Student: The target is a DinB family protein from Mucilaginibacter: MNNAIDLIRQPRRFLLGMITELSLEQLNRIPAGFNNNIAWNLGHMVASQQNICYLRGGVDLKVDVAFWDLYKSGTRPEREFGADDMAIIQTLFTSTLDQLEADLTTELFDNYTPWTTRYGVAITNVHEAVQFLPFHDGLHLGVISSMKRLV

The starting binder is a nanobody: QVQLQESGGGLVQPGGSLRLSCAASGDTSNIWSVGWYRQAPGHQRELVAVKFIGRNAIYTESVKGRFTISRDNARKMVYLQMNSLKPEDTAVYYCNALVEGPYSDDDGFEHYWGQGTQVTVSS

Folding the sequences together gives this model.
């Protein structure tokens, strides 16, 4: 049992339930003081998992590059996100975790490139990367919860 | 810190070819991908091609088979060869690099953009 995967999966299920209460307009609203919106943060949780595990693992992304490009680090909403975009995010919340869990049982990440997070945490292999992901998801869950109060 | 400068744009007839160049300067040791984007008037910027280091290039569907991204590491150049140009390829083309930085966002990557070069396809 990989506890780090559960610490990602369960909060993502919570988020999927929470956002069903929000309209597309609310998901796209950029609240005062923010540079992005709830929809972007949801997509970003998926795109960052891909960067942290797969890109730094030296292997191909497991999502379409067009999806990754919309939500990757350093971007902001460049268009309104519609029902189709949200459906893709909802699917990927689960499927990318299932894919990661399966890939962790293989040698796929043997050439992982070490890095140090902006918080000073050294990540030297994919196992350590997976242990960091719950913290990363938690940061964006916190942002989403704050934005929800404003939209 | 990476600086990108595009060149090679211009006016070309339908069916013609252009080669765009992107000169990279500054600290280029941590580039993880290079790419080309374009923006037509009244449209959002769209991905044209991206090449992750050590991997095959990925292209948007409308340019597959016509455009080729390449990189010359020794010269710190990125190229976009554009063949069989069509009027719908008219846009400002931007070079982009994904770079690892020690103080970047929470996944450790940053983007750098060039200023753009105009490509106009008309008879």
């Amino acid at each position: 049992m990989n506890n780090a995967i559960d610490l990602i999966r369960q909060p993502r299920r919570f988020l999927l339930g929470m956002i069903t209460e929000l309209s597309l307009e609310q998901l796209n609203r950029i609240p005062a003081g923010f540079n992005n919106n709830i929809a972007w943060n949801l997509g970003h949780m998926v795109a960052s998992q891909q960067n942290i595990c797969y890109l730094r693992g030296g292997v191909d992304l497991k999502v379409d590059v067009a999806f990754w490009d919309l939500y990757k680090s350093g971007t902001r909403p460049e268009r309104e996100f519609g029902a189709d975009d949200m459906a893709i995010i909802q699917t990927l919340f689960t499927s990318t975790l299932d894919q990661l869990e399966a890939d962790l049982t293989t040698e796929l990440f043997d050439n992982y490139t070490p890095w140090t997070t902006r918080y000073g945490v050294a990540i030297t292999n994919v196992h350590e990367a997976v242990q960091f992901l719950p913290f990363h998801d938690g940061l964006h869950l916190g942002v989403i919860s704050s934005m929800k109060r404003l939209v | 810190q990476v600086q990108l400068q595009e060149s090679g744009g211009g006016l070309v007839q339908p069916g013609g070819s252009l080669r765009l160049s992107c000169a990279a300067s500054g600290d280029t040791s941590n580039i993880w991908s290079v790419g080309w984007y374009r923006q037509a008037p009244g449209h959002q910027r769209e991905l044209v091609a991206v090449k992750f280091i050590g991997r095959n290039a990925i292209y948007t569907e409308s340019v597959k088979g016509r455009f080729t991204i390449s990189r010359d590491n020794a010269r710190k150049m990125v190229y976009l060869q554009m063949n069989s140009l069509k009027p719908e390829d008219t846009a400002v083309y931007y070079c982009n690099a994904l770079v690892e930085g020690p103080y970047s966002d929470d996944d450790g990557f940053e983007h750098y953009w060039g200023q753009g070069t105009q490509v106009t396809v008309s008879s």

How does it sit on the target?

Tutor: All the structures and binding outcomes here are computed predictions, with nothing measured at the bench. Numbering is sequential along each chain, not by an antibody scheme.

In the binder's CDR3, D106 hydrogen-bonds to target H44, H136 and H140, D107 bonds to target S48, N51 and S73, and E100 pairs with target R56. From CDR2, F52 rests on target L55, L61, V65 and W68, while R55 reaches target D60. CDR1 adds W32, and framework Y37, Q44 and L47 also touch the target.

Student: Binder R55 lies against target V59 and forms a salt bridge with D60. With R55→S, would the complex be more or less stable?

Tutor: Much less stable, by prediction. The variant can't be placed reliably, so its contacts are unknown. Serine presumably lacks the reach and charge to pair with D60.

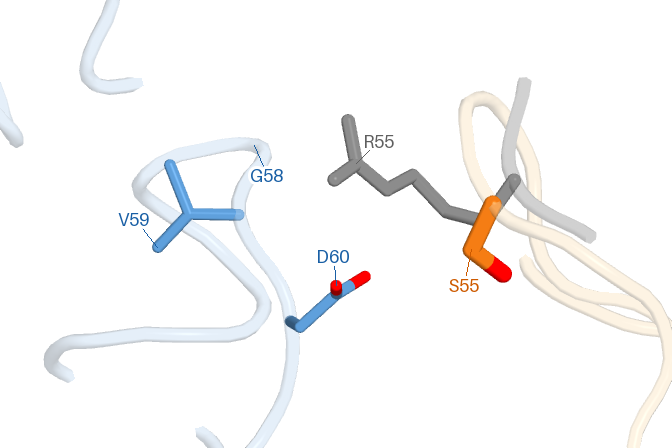
R55→S overlaid on the parent's pose near target G58, V59 and D60, with the old side chain gray, the new one orange and target residues blue. These views use one predicted model apiece and draw its polar contacts as dashes; the discussion ignores those that don't recur across predictions.

Student: In CDR3, L98 leans on target W68. Tell me whether L98→P affects binding.

Tutor: It seems to: predicted binding weakens sharply, and no dependable pose emerges. Proline restricts the backbone and lacks an amide hydrogen, so it may distort the base of the loop.

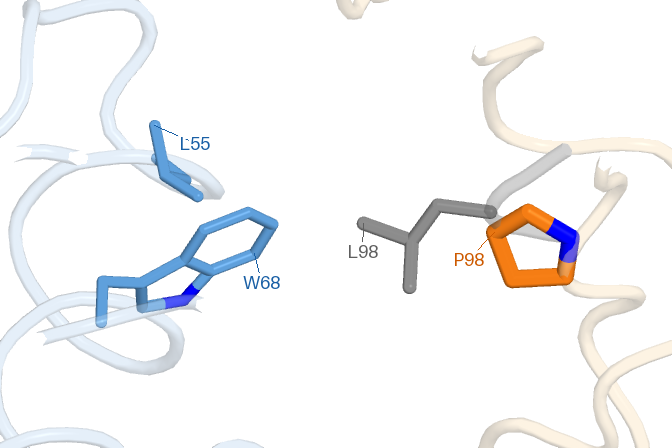
L98→P beside target L55 and W68.

Student: Binder D106 bonds to the target histidines, and F109, also in CDR3, covers target N51, L55 and R56. Say whether D106→G/F109→I raises binding.

Tutor: It doesn't; it lowers predicted binding greatly and leaves the pose uncertain. Losing either the carboxylate or the ring could be responsible, but this variant can't separate them.

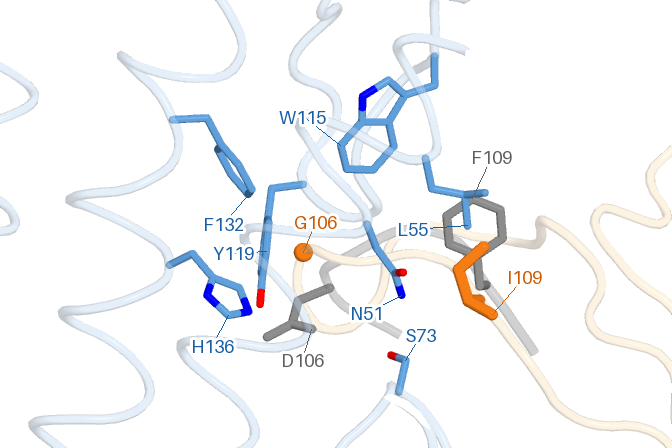
D106→G/F109→I overlaid on the parent's pose near target N51, L55, S73 and H136.

Student: Any binding penalty from R55→Y, which puts a ring in place of the binder's partner for target D60?

Tutor: Yes, a large predicted penalty, again without a trustworthy pose. Bulk apparently can't replace arginine's charge and shape. The starting design remains the parent.

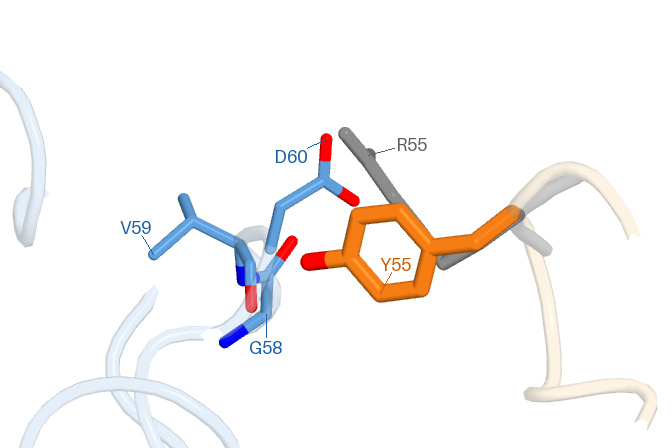
R55→Y overlaid on the parent's pose near target G58, V59 and D60.

Student: H111 in CDR3 bonds to the backbone of target S73 and touches G74. Does H111→D make this a weaker binder?

Tutor: No, a stronger one is predicted. D111 trades those contacts for a salt bridge with target K72, and pairing opposite charges is probably worth more here. This variant becomes the parent.

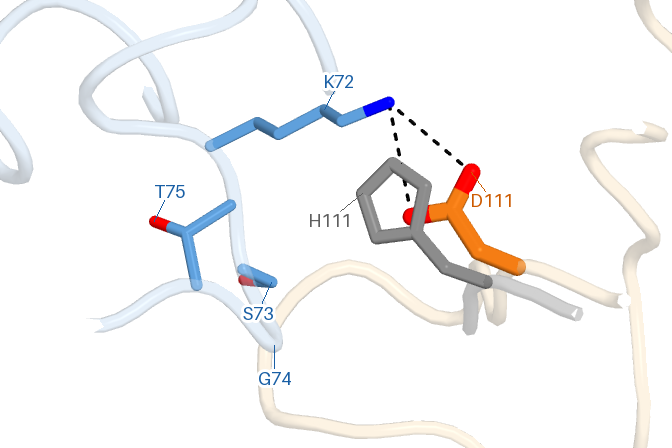
H111→D beside target K72, S73 and G74.

Student: In this parent, D106 bonds to target S73 as well as the histidines. If D106→T went in, would the complex be more or less stable?

Tutor: Less stable, as modelled. T106 still touches target H136, but the hydrogen bonds disappear, and binder D105 and D107 lose their hold on target S73. A lone hydroxyl seems unable to support the network that the carboxylate does.

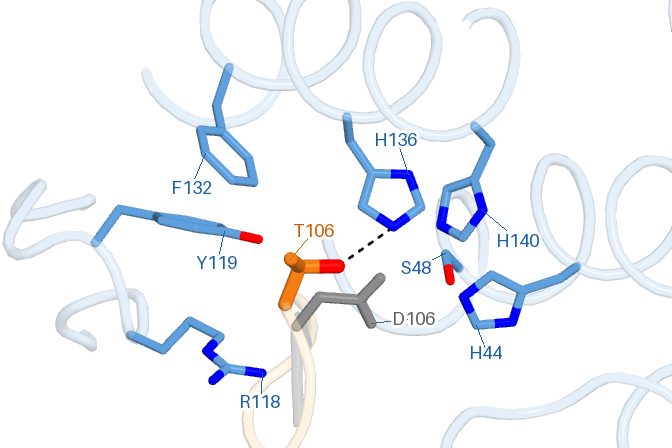
D106→T among target H44, H136 and H140.

Student: I58 in CDR2 touches target V65. Tell me whether changing it along with that histidine-bound aspartate, as I58→T/D106→M, affects binding.

Tutor: It seems to: computed binding weakens. T58 still meets target V65, while M106 lies against target Y119, H136 and L139 without hydrogen bonds. The lost bonds are a likely cause, though T58 may contribute.

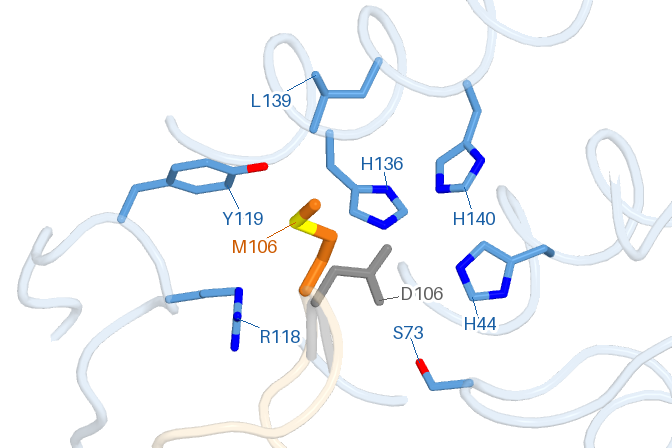
D106→M near target Y119, H136 and L139.

Student: Say whether D106→W, a much larger side chain facing the same histidines, raises binding.

Tutor: It doesn't; predicted binding falls. W106 spreads over target R118, Y119, H136 and L139 but makes none of aspartate's hydrogen bonds. Added nonpolar surface appears to be poor compensation at this polar site.

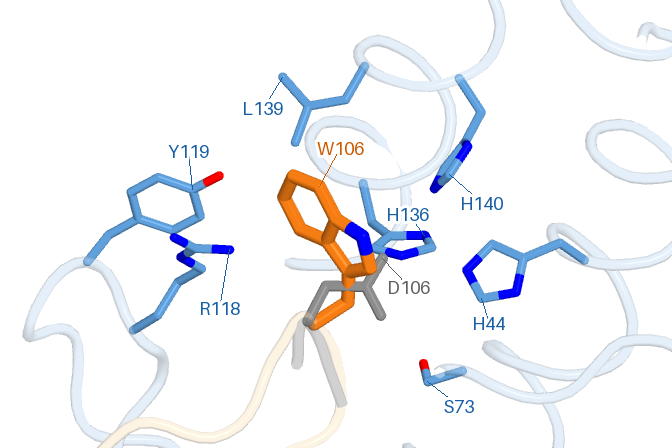
D106→W near target R118, Y119, H136 and L139.

Student: The parent's R55 bonds to the backbone of target G58, besides meeting V59 and D60. Any penalty from R55→Q?

Tutor: Yes, a heavy one is predicted. Q55 bonds to the backbone of target V59 and touches D60, but forms no salt bridge. Serine, tyrosine and glutamine all remove the positive charge, which suggests that it matters.

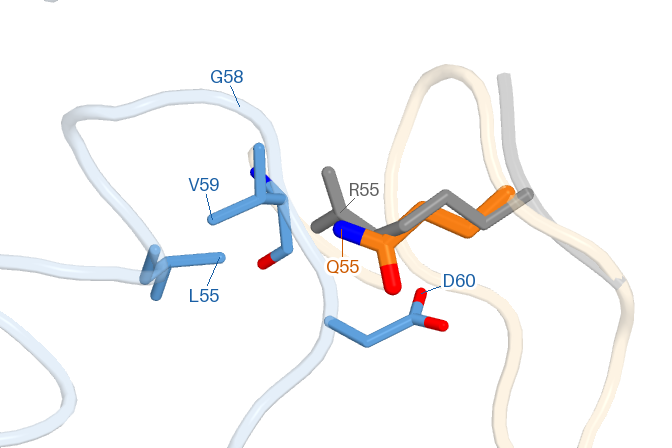
R55→Q beside target G58, V59 and D60.

Student: Binder W32 rests on target L55, R56 and T113, and binder I58 on target V65. Does W32→Y/I58→W weaken binding?

Tutor: No, it is expected to strengthen it. Y32 keeps only target L55, while W58 covers target V65 and A66. In the framework, L47 shifts from target V65 to D69, and Y37 loses its bond to target K72. The broad tryptophan may suit that helical surface, but neither change can be credited alone. Both pass into the new parent.

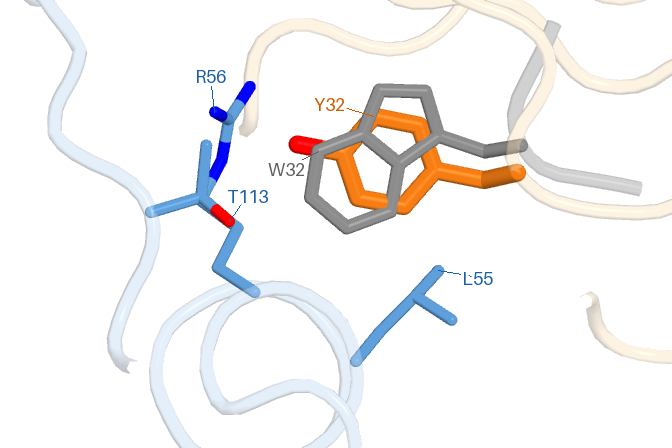
W32→Y beside target L55, R56 and T113.

Student: Binder F109 still lies over target N51, L55 and R56. Would F109→Y make the complex more or less stable?

Tutor: Far less stable in the prediction. Y109 retains only target R56, and binder F52 loses target V65, although binder Y37 regains its bond to target K72. Perhaps the added hydroxyl has no room and displaces the ring.

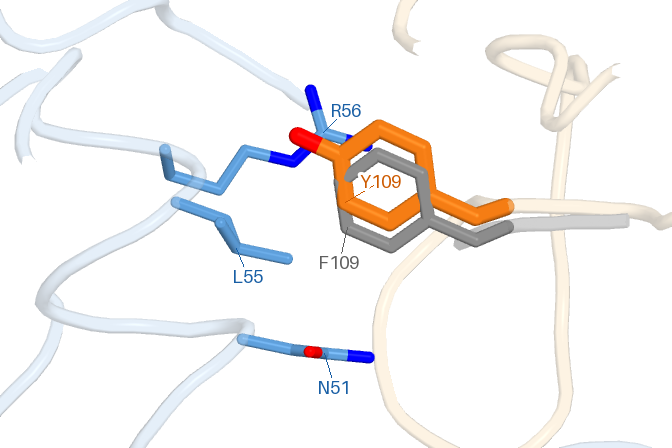
F109→Y beside target N51, L55 and R56.

Student: Binder L98 touches just target W68. Any penalty from L98→Y?

Tutor: None; it's a predicted bonus. Y98 contacts target L55, W68 and K72, and hydrogen-bonds to N51 and the S73 backbone. Binder F109 gains a backbone bond to target S73, while binder G108 loses one to target R56. Tyrosine probably fills space that leucine leaves open and carries its hydroxyl to polar partners. This is now the parent.

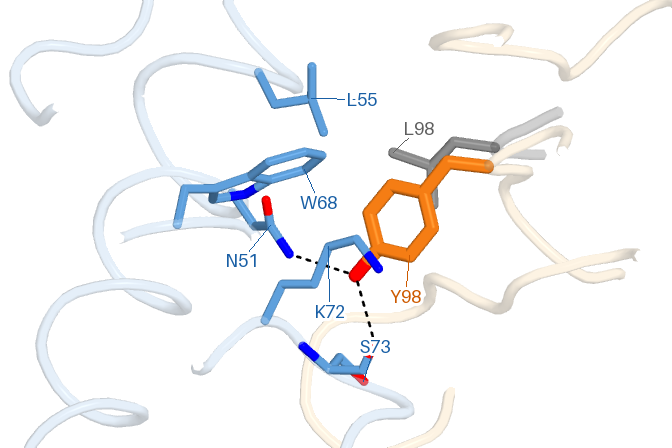
L98→Y among target N51, L55, W68, K72 and S73.

Student: Does Y98→I, replacing that ring and its bonds to target N51 and S73, make a weaker binder?

Tutor: Yes, weaker by prediction. I98 touches target W68 and K72 but loses L55 and the hydrogen bonds. Among other shifts, binder F109's backbone lets go of target S73. Like leucine, isoleucine seems to offer packing without the useful polar reach.

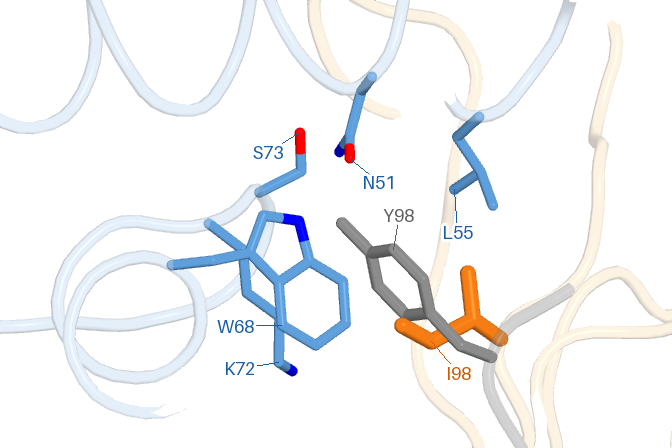
Y98→I among target N51, L55, W68, K72 and S73.

Student: Binder F52 sits on target L55, L61, V65 and W68, while G108 in CDR3 only grazes target R56 and W115. Tell me whether F52→I/G108→P affects binding.

Tutor: It seems to: modelled binding drops steeply. The binder's I52 keeps only target W68, and P108 meets target W115. Binder Y98 loses target L55, and binder E100 and D107 lose contacts with target R56. Poorer hydrophobic coverage, a stiffened loop or both could explain it.

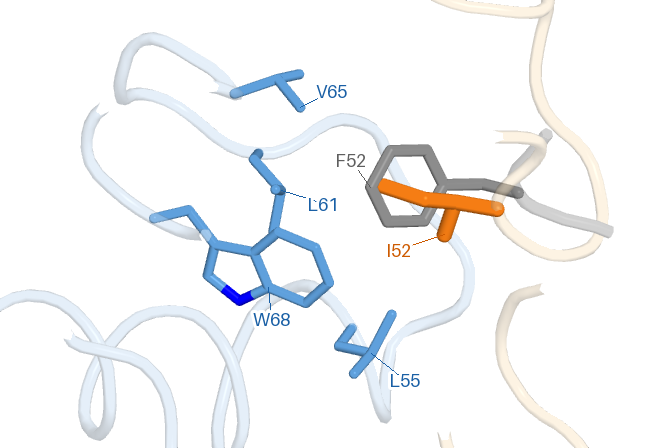
F52→I near target L55, L61, V65 and W68.

Student: The parent's F109 has its ring on target N51, L55 and R56 and its backbone bonded to S73. Say whether F109→S raises binding.

Tutor: It doesn't; predicted binding is far lower. S109 merely brushes target N51 and S73, and a new bond from binder Y32 to target R56 doesn't make up for it. Since tyrosine also fares badly, this spot appears to prefer a wholly nonpolar ring.

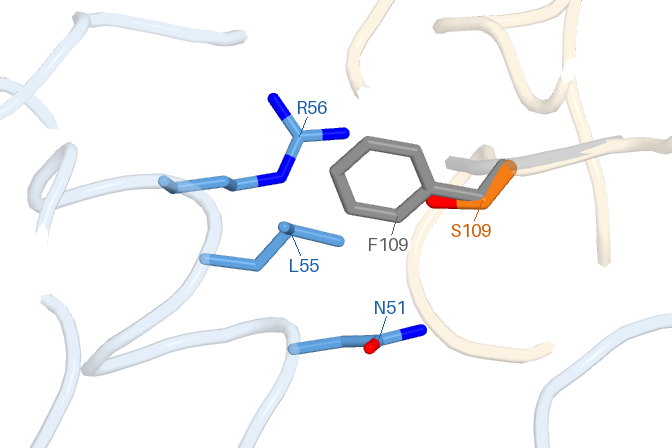
F109→S beside target N51, L55 and R56.

Student: Binder Y32 touches target L55. Any penalty from Y32→F?

Tutor: None is predicted, and no real bonus either. F32 touches target L55, R56 and T113, and binder D106 settles against target H44. These added contacts don't explain the flat result, though the hydroxyl seems dispensable. The parent keeps Y32.

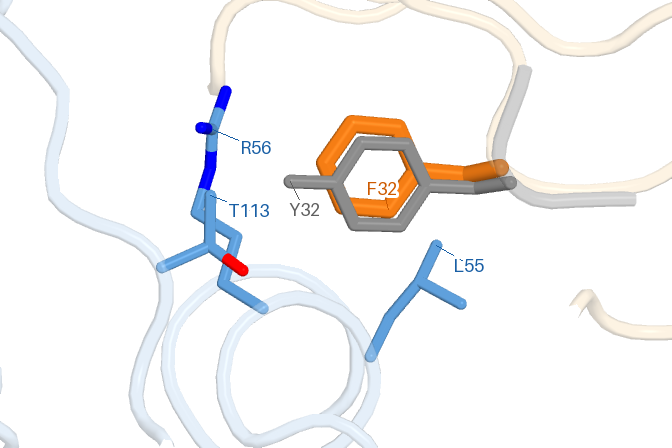
Y32→F beside target L55, R56 and T113.

Student: Which design comes out best overall?

Tutor: The one carrying W32→Y/I58→W/L98→Y/H111→D, which has a confidently modelled interface and is predicted to bind far better than the start: QVQLQESGGGLVQPGGSLRLSCAASGDTSNIYSVGWYRQAPGHQRELVAVKFIGRNAWYTESVKGRFTISRDNARKMVYLQMNSLKPEDTAVYYCNAYVEGPYSDDDGFEDYWGQGTQVTVSS

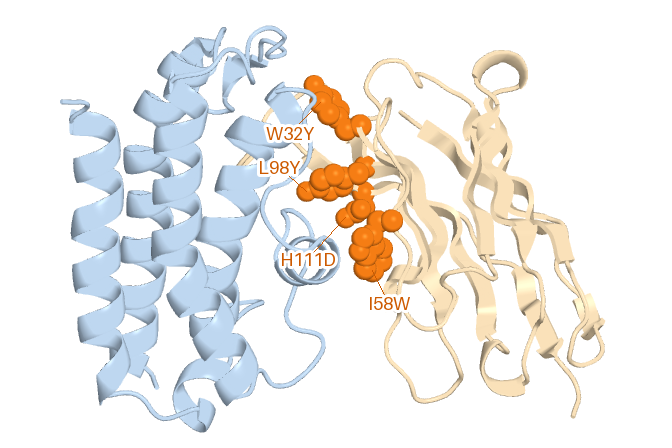
The whole final complex, with the target pale blue, the binder pale orange and side chains that differ from the start as orange spheres.

Student: So what does this target want from a binder?

Tutor: The predictions favor charged side chains matched to specific partners: binder R55 for target D60, D111 for target K72, and D106 for target H44, H136 and H140. Binder E100 and D107 add polar contacts, though no variant tests them.

They also favor aromatic rings around target L55 and W68, with phenylalanine at binder position 109 and tyrosine at 98, where a hydroxyl finds partners. Binder F52 and W58 fit this picture, but their evidence comes only from paired changes. Position 32 accepts tyrosine or phenylalanine.

They argue against neutral residues at binder position 55, trading the hydrogen bonds at 106 for bulk, shrinking F109 or adding a hydroxyl to it, and proline at 98 or possibly 108. Touching more of the target is not enough when a change gives up well-matched polar bonds.